# Substitutions in a nanobody directed at a BcepMu gp16 family protein

The target was a bacterial phage-associated protein of the BcepMu gp16 family, and the binder was a 122-residue nanobody.

Target sequence: MKSFKEPVTHEEFSRIRAGFIAQGASFSGWCKLHQVTPSNAKAALVGSWNGPKAKELRTKIIAASGIDQLD

Starting binder: QVQLQESGGGLVQPGGSLRLSCAASGFTFSSYNLSWVRQAPGEGREWVSDIILRKGLTYYADSVKGRFTIARDNVKNTLYLLMDSLKSDDTAVYYCARLGGPDSYSDSDVYWGQGTQVTVSS

Backbone model:
């Protein structure tokens, strides 16, 4: 599994959404909590927005979803 | 039935310290990511910190990095925010938060507590 410092594919985004759902949460709820729009958050994940702040946001989303902490 | 209750706020001088607590019930405390959010007078809510399941990963807003520490006590079902080097800009109502609802069919986006007031005045 690749490092989640890089943009995610659409398949990987679906897995991230599923990770939130497995916690009884949602991607949109995470966005609301962090005062970001779902559109901007998705852009950061897939790399259409890819500056330093987008990479920070990507890392936080992936970590919160639990996908990168599976052992 | 999810309940979050913040406490430990108060009036403090600049440079001072406080520890906020959030007592949690109605869910398996150790199974959820938890957060602190604050709201200053006349402002929108501002995310402050997350603590992530397993391995104790923590994230902080740039405005509080190096001064605040998020922690949890799974025995007492309590989330903490240790605030050091407080500044007037930290004056706000502080809320603890958990994402999600009790089931997938009628989810709330976020559960909030009632908040605890922190006032930093010179």
């Amino acid at each position: 599994m690749k490092s989640f410092k890089e943009p995610v594919t659409h398949e990987e985004f679906s897995r991230i959404r599923a990770g939130f759902i497995a916690q009884g949460a949602s991607f949109s709820g995470w966005c609301k909590l962090h005062q970001v729009t779902p559109s901007n958050a998705k852009a950061a994940l897939v790399g259409s927005w890819n500056g330093p702040k987008a990479k920070e946001l990507r890392t936080k989303i992936i970590a919160a979803s639990g996908i990168d902490q599976l052992d | 039935q999810v309940q979050l209750q913040e406490s430990g706020g108060g009036l403090v001088q600049p440079g001072g310290s406080l520890r906020l607590s959030c007592a949690a019930s109605g869910f398996t405390f150790s199974s959820y990511n938890l957060s602190w959010v604050r709201q200053a007078p006349g402002e929108g809510r501002e995310w402050v910190s997350d603590i992530i399941l397993r391995k104790g990963l923590t994230y902080y807003a740039d405005s509080v990095k190096g001064r605040f520490t998020i922690a949890r006590d799974n025995v007492k079902n309590t989330l903490y925010l240790l605030m050091d080097s407080l500044k007037s800009d930290d004056t706000a109502v502080y809320y603890c938060a958990r994402l999600g609802g009790p089931d997938s069919y009628s989810d709330s986006d976020v559960y909030w507590g009632q908040g605890t007031q922190v006032t930093v005045s010179s």

Numbering is sequential along each chain and follows no antibody scheme. All structures and binding changes below were predicted by computation, not observed in experiments.

The largely helical site centred on two stretches of the target, Q23 to Q35 and K53 to A64. At the start, the binder's CDR3 lay against the first, while N33 in CDR1 bridged the two. In CDR2, I52 and Y59 covered the second stretch and D50 hydrogen-bonded to target H34. Framework residues met target L33, H34, Q35 and K53.

## Round 1. Y32W

With Y32W, predicted affinity stayed about where it was, and the starting design was retained. The larger CDR1 ring rested against target Q23, which tyrosine had only grazed, but binder S35, V37 and L99 lost contact with target L33. These changes may have offset each other.

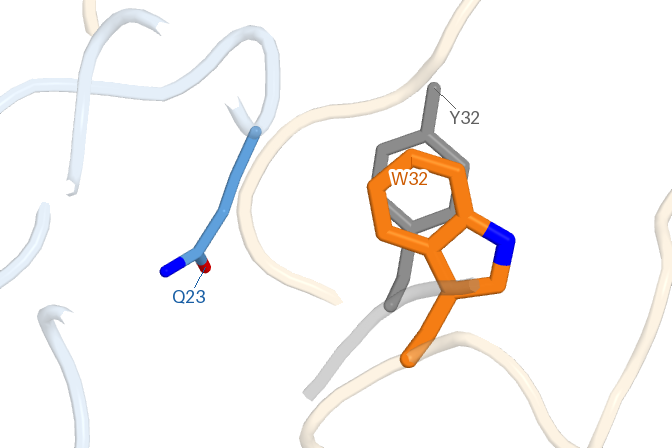
Y32W beside target Q23, with the old side chain in gray, the new one in orange and the target in blue. Dashes in these pictures mark polar contacts in a single prediction; the text counts only contacts that most of the models share.

## Round 2. N33S+R54L

N33S+R54L was predicted to be strongly affinity-reducing and was discarded. Binder N33 had hydrogen-bonded to target Q23 and the A64 backbone, whereas R54 in CDR2 only brushed target Q69. The variant could not be placed reliably. Serine may be too short to span the same gap, although neither substitution was tested alone.

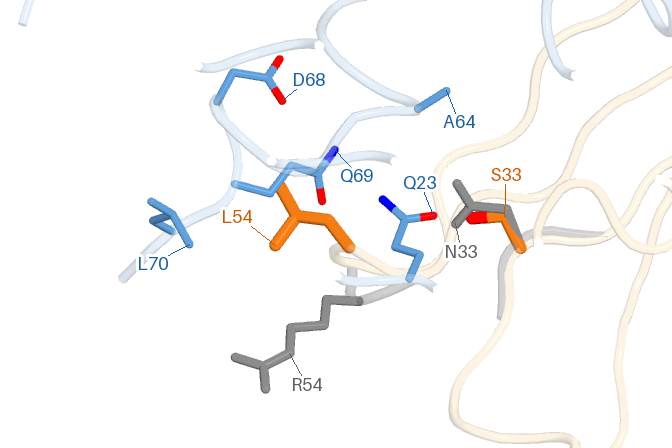
N33S+R54L laid onto the earlier pose, near target Q23, A64, D68 and Q69.

## Round 3. F29I+N33P

Swapping in F29I+N33P left a far weaker predicted binder with an uncertain placement, and the pair was dropped. F29 in CDR1 had made no persistent target contact. Proline lacks the amide through which binder N33 reached target Q23 and A64, and it may also have distorted the loop.

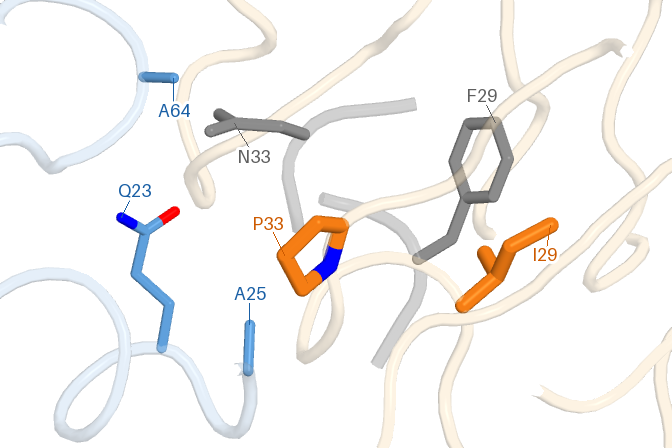
F29I+N33P with target Q23, A25 and A64.

## Round 4. N33F+S35I+L53H+Y59L

With N33F+S35I+L53H+Y59L, computed affinity fell sharply, and the set was rejected. The binder adopted a different pose. Its positions 33, 35 and 59 left target Q23, L33, K60, A63 and A64 for S14, R15 and A18, while position 53 remained unengaged. The new side chains apparently suited the original site poorly as a group.

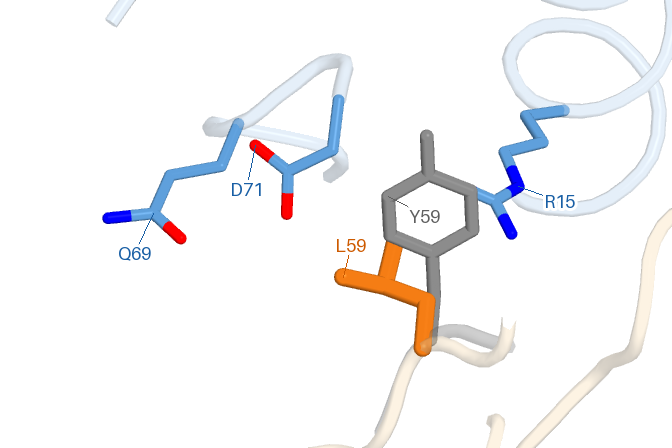
Y59L with target R15, Q69 and D71, the old binder laid onto the new pose.

## Round 5. I52V+R54Q+Y59I+L99I

I52V+R54Q+Y59I+L99I was modelled as strongly affinity-reducing and was not kept. Binder I52 had rested on target A64, Y59 on K60 and A63, and L99 on A25, G29, W30 and L33, with R54 peripheral. No dependable complex emerged. All three packing positions stayed hydrophobic, suggesting that shape mattered too.

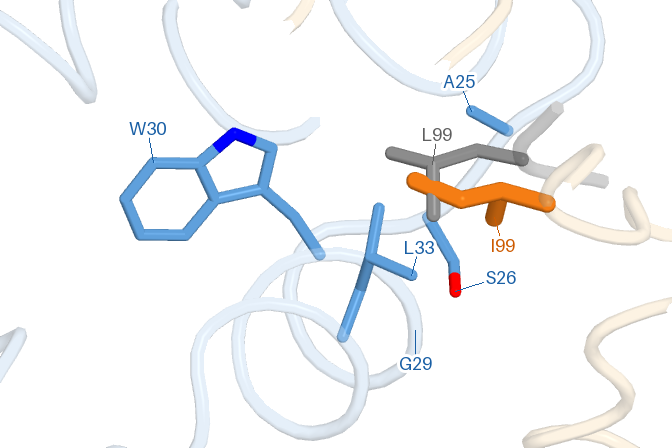
L99I among target A25, S26, G29, W30 and L33.

## Round 6. I52A

Introducing I52A greatly weakened predicted binding, so isoleucine stayed. This CDR2 residue had lain against target A64, and without it the binder's position was unresolved. Because target alanine projects so little, the binder probably had to supply the bulk that closed the gap.

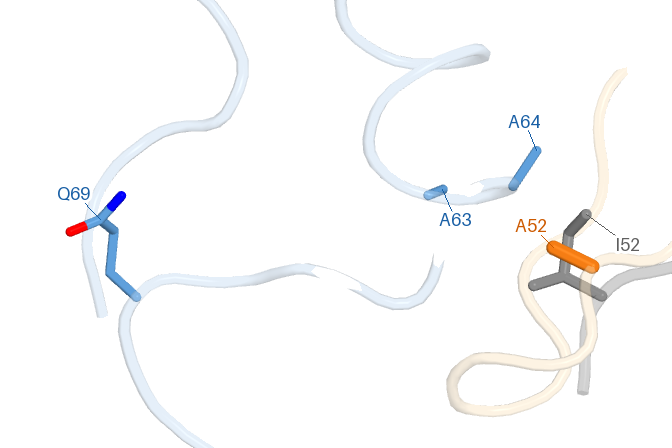
I52A opposite target A63, A64 and Q69.

## Round 7. L53H+L99W

With L53H+L99W, predicted affinity dropped steeply, and both were discarded. Binder L53 had no lasting partner, whereas L99 occupied the patch around target W30. Tryptophan may have been too large there, but no trustworthy structure was available to confirm this.

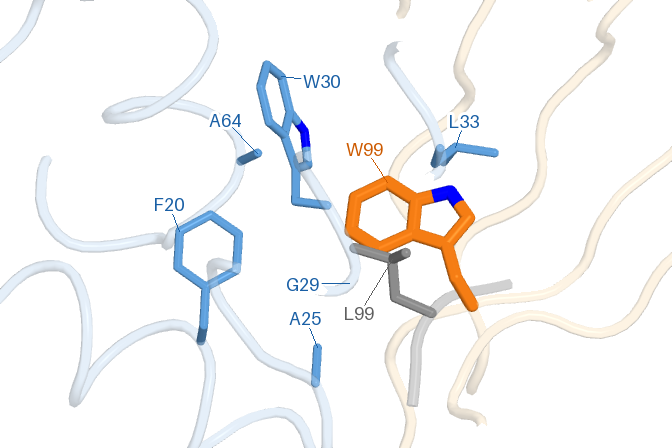
L99W with target F20, A25, G29, W30, L33 and A64.

## Round 8. S35V+D107H

S35V+D107H was computed to be strongly affinity-reducing, leaving the start as the best design so far. S35 in CDR1 had touched target L33, while D107 in CDR3 had no regular contact. The variant's orientation was uncertain, and the earlier contacts did not explain so large a loss.

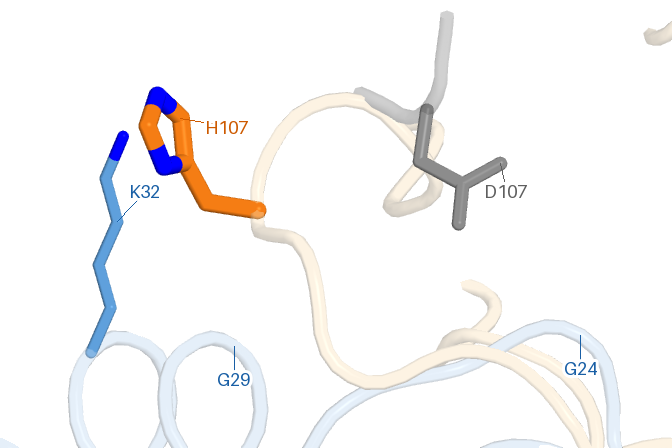
D107H laid onto the earlier pose, near target G24, G29 and K32.

## Round 9. Y59F

Swapping in Y59F gave a stronger predicted binder, which became the best design so far. The ring kept its contacts with target K60 and A63 and added T59, while binder R54 gained packing and a salt bridge with target D68. Removing the hydroxyl plausibly let the ring sit better against the nonpolar parts of this helix.

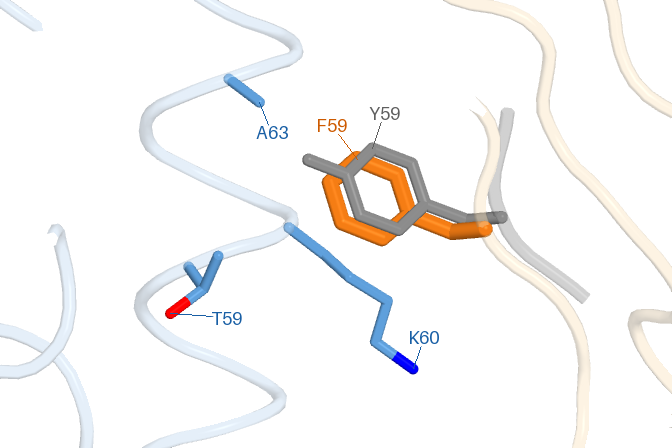
Y59F against target T59, K60 and A63.

## Round 10. L99H

With L99H, modelled affinity fell far below that of the Y59F design, and leucine was retained. Its contacts with target A25, G29, W30 and L33 gave way to an ill-defined complex. A flat, polar imidazole was probably a poor match for this hydrophobic patch.

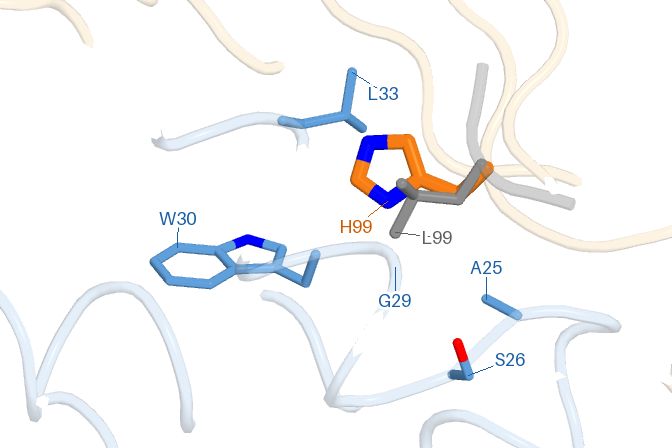
L99H among target A25, S26, G29, W30 and L33.

## Round 11. D103N+V110I

D103N+V110I was predicted to be affinity-enhancing and was carried forward. In CDR3, V110 had by then only skimmed target G29 and L33, whereas I110 settled against K32 and L33. Binder position 103 gave up a faint contact with target I21, S35 left target L33, and R54 left target D68. The longer isoleucine offered a plausible explanation, but removal of the D103 charge may also have contributed.

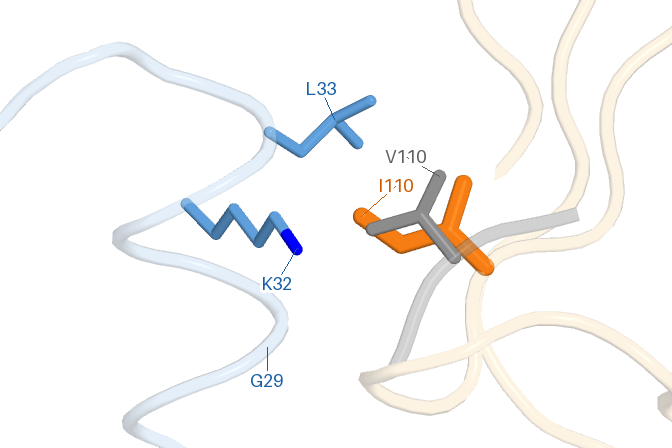
V110I beside target G29, K32 and L33.

## Round 12. L53W+L57T+G101P+P102A

Introducing L53W+L57T+G101P+P102A strengthened predicted binding, and all four joined the best design so far. In CDR2, W53 hydrogen-bonded to target Q23, which a leucine side chain cannot do, and position 57 lost a marginal contact with target A63. In CDR3, G101P traded a backbone hydrogen bond with target Q23 for light contact with G24 and A25, while A102 newly brushed target S26. Binder D109 also gained a salt bridge to target K32. Proline may have stiffened the loop, but individual contributions were not separated.

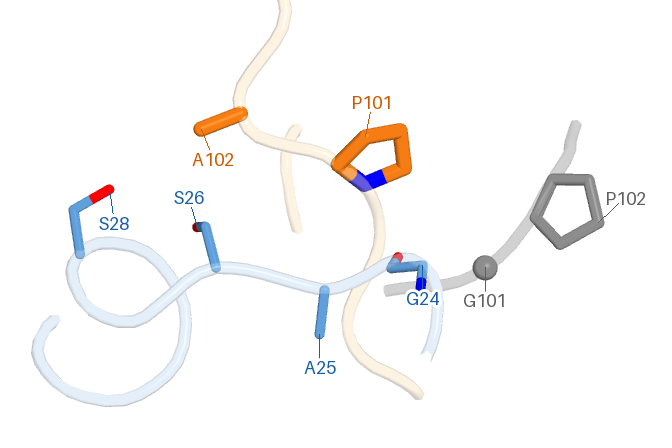
G101P+P102A near target G24, A25, S26 and S28, the old binder laid onto the new pose.

## Round 13. N33V+G100S

With N33V+G100S, expected affinity fell sharply, and the pair was rejected. Binder N33 had still hydrogen-bonded to the target A64 backbone, and G100 had lightly touched target G24, A25 and S26. No clear binding mode emerged. Valine's side chain cannot form that bond, and serine may have crowded CDR3.

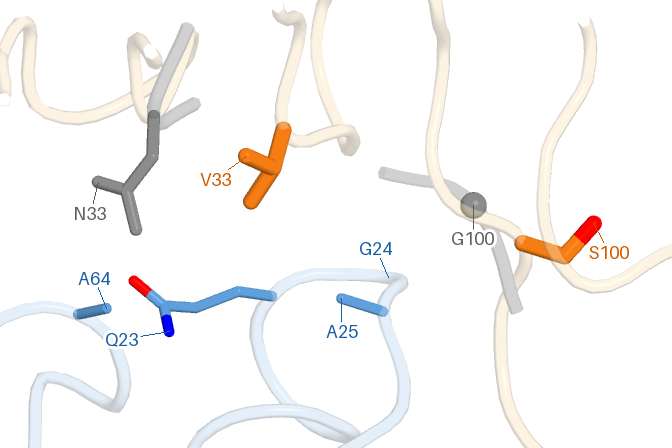
N33V+G100S with target Q23, G24, A25 and A64.

## Round 14. K55V+L99F

K55V+L99F was modelled as strongly affinity-reducing and was dropped. Binder F99 kept target A25, G29 and W30 but exchanged L33 for F20. In CDR2, K55 had grazed the acidic target D68 and D71, whereas V55 grazed Q69.

Binder V37 lost target L33, W53 lost its hydrogen bond, and D109 traded its salt bridge for contacts with target A25 and S26. Binder R45 gained a backbone hydrogen bond to target Q35. The ring may have displaced neighbouring contacts, although losing a positive charge could also have mattered.

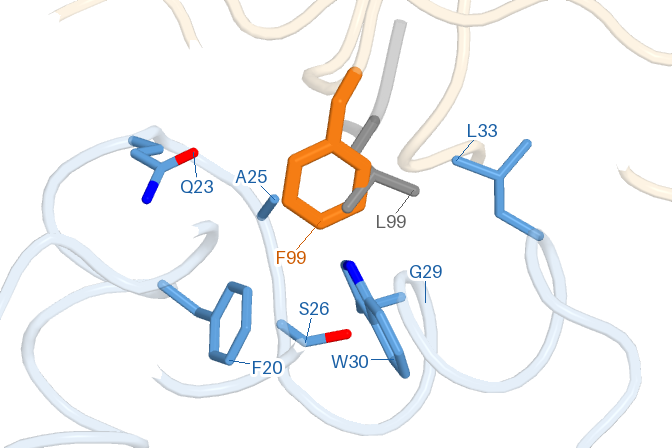
L99F among target F20, A25, G29, W30 and L33.

## Round 15. D109L

Swapping in D109L left an about equally good predicted binder, and it was not adopted. Nonpolar contact with target G29 replaced the salt bridge to target K32. Either the ion pair contributed little or the new packing compensated for it.

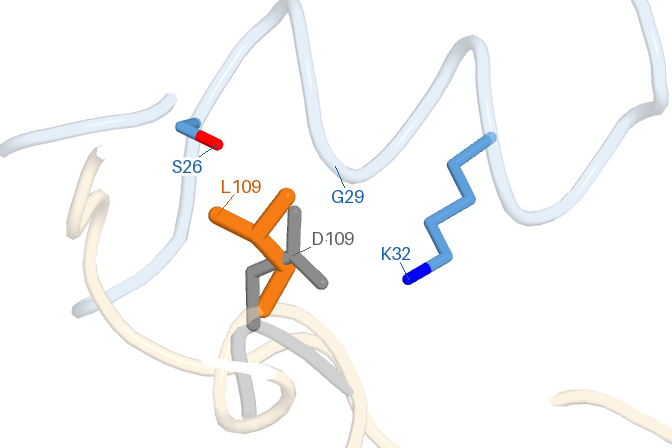
D109L near target S26, G29 and K32.

## Round 16. W53T

With W53T, computed affinity was essentially unchanged, and tryptophan was retained. Threonine lost the hydrogen bond to target Q23 and only just reached target Q69. That bond was therefore unlikely to explain the gain in round 12 by itself.

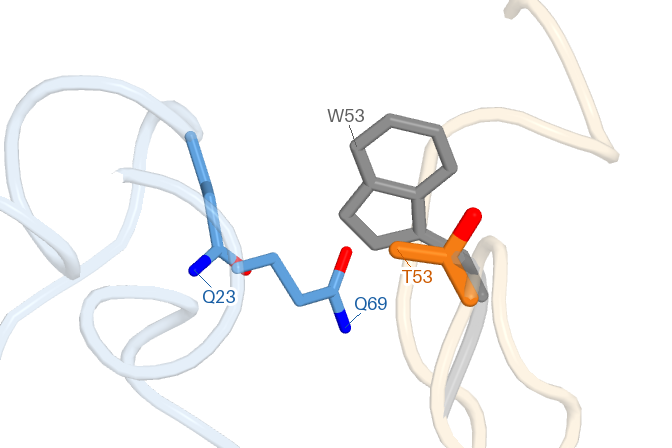
W53T with target Q23 and Q69.

## Round 17. F59S+L99I

F59S+L99I was predicted to be strongly affinity-reducing and was discarded. Binder I99 kept leucine's partners, but S59 left target T59 and A63 and scarcely reached K60. Binder I52 lost target A63 and D109 lost its salt bridge, while R45 and W47 gained contacts with target Q35 and L33, respectively. The pattern pointed to the missing ring, without excluding a cost from isoleucine.

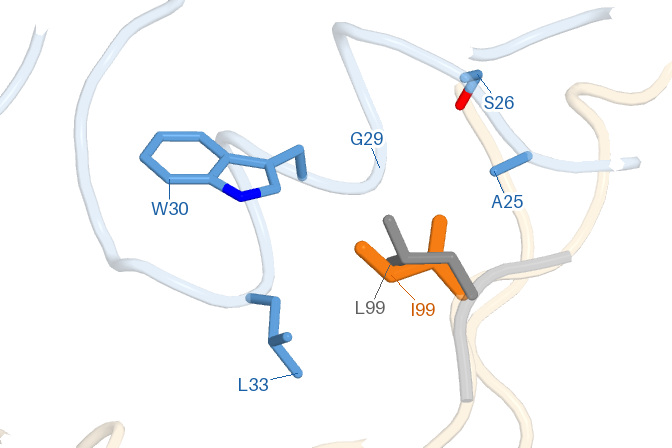
L99I against target A25, S26, G29, W30 and L33.

## Round 18. N33H+F59E

Introducing N33H+F59E produced a much weaker predicted binder, which was not kept. Binder H33 replaced the bond to the target A64 backbone with glancing contacts, and E59 had no stable partner despite the nearby positive charge of target K60.

Binder W47 lost its bond to target Q35, I52 left target A63, and R54 left target Q69. New contacts from binder Y32, S35 and R45 apparently did not compensate. Either substitution could have driven the loss.

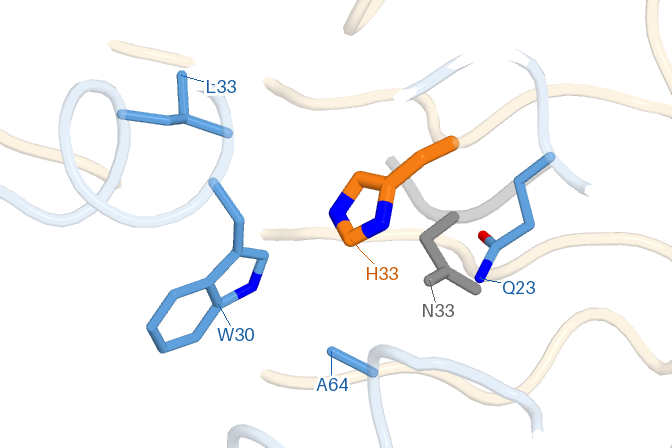
N33H with target Q23, W30, L33 and A64.

## Overall best design

The design from round 12 was the best overall and was predicted to bind far better than the start. It carried L53W+L57T+Y59F+G101P+P102A+D103N+V110I, and its interface was modelled with confidence.

Final binder: QVQLQESGGGLVQPGGSLRLSCAASGFTFSSYNLSWVRQAPGEGREWVSDIIWRKGTTFYADSVKGRFTIARDNVKNTLYLLMDSLKSDDTAVYYCARLGPANSYSDSDIYWGQGTQVTVSS

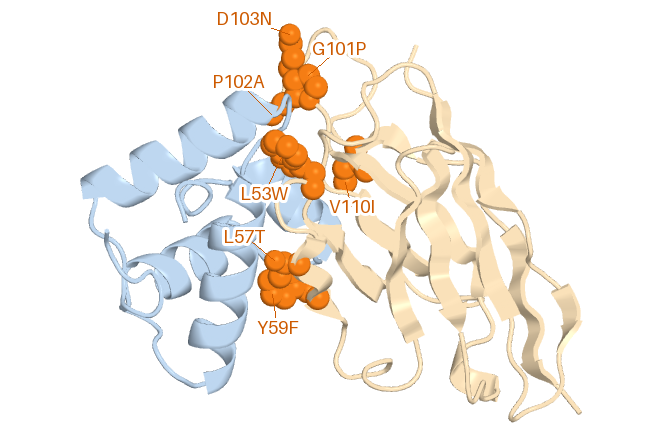
The final complex, with the target in pale blue, the binder in pale orange and side chains that differ from the start as orange spheres.

## What the target asked of a binder

The predictions favored closely fitted hydrophobic side chains on two target surfaces. Binder L99 covered target A25, G29, W30 and L33, with binder V37, I110 and W112 also surrounding L33. Binder I52 and F59 covered target T59, K60, A63 and A64, where single substitutions supported isoleucine over alanine and phenylalanine over tyrosine.

Among polar contacts, the predictions favored keeping binder N33 against the target A64 backbone, although it was only ever replaced alongside other residues. Binder W47 and D50 hydrogen-bonded to target H34, and binder D62 paired with target K53, but these were never varied. Binder positions 32, 53 and 109 each tolerated a different side chain.

The predictions argued against shrinking binder I52 or placing histidine at position 99. With less certainty, because the substitutions came in combinations, they also argued against replacing N33, removing the aromatic ring at position 59, or exchanging L99 for a bulkier or differently branched residue.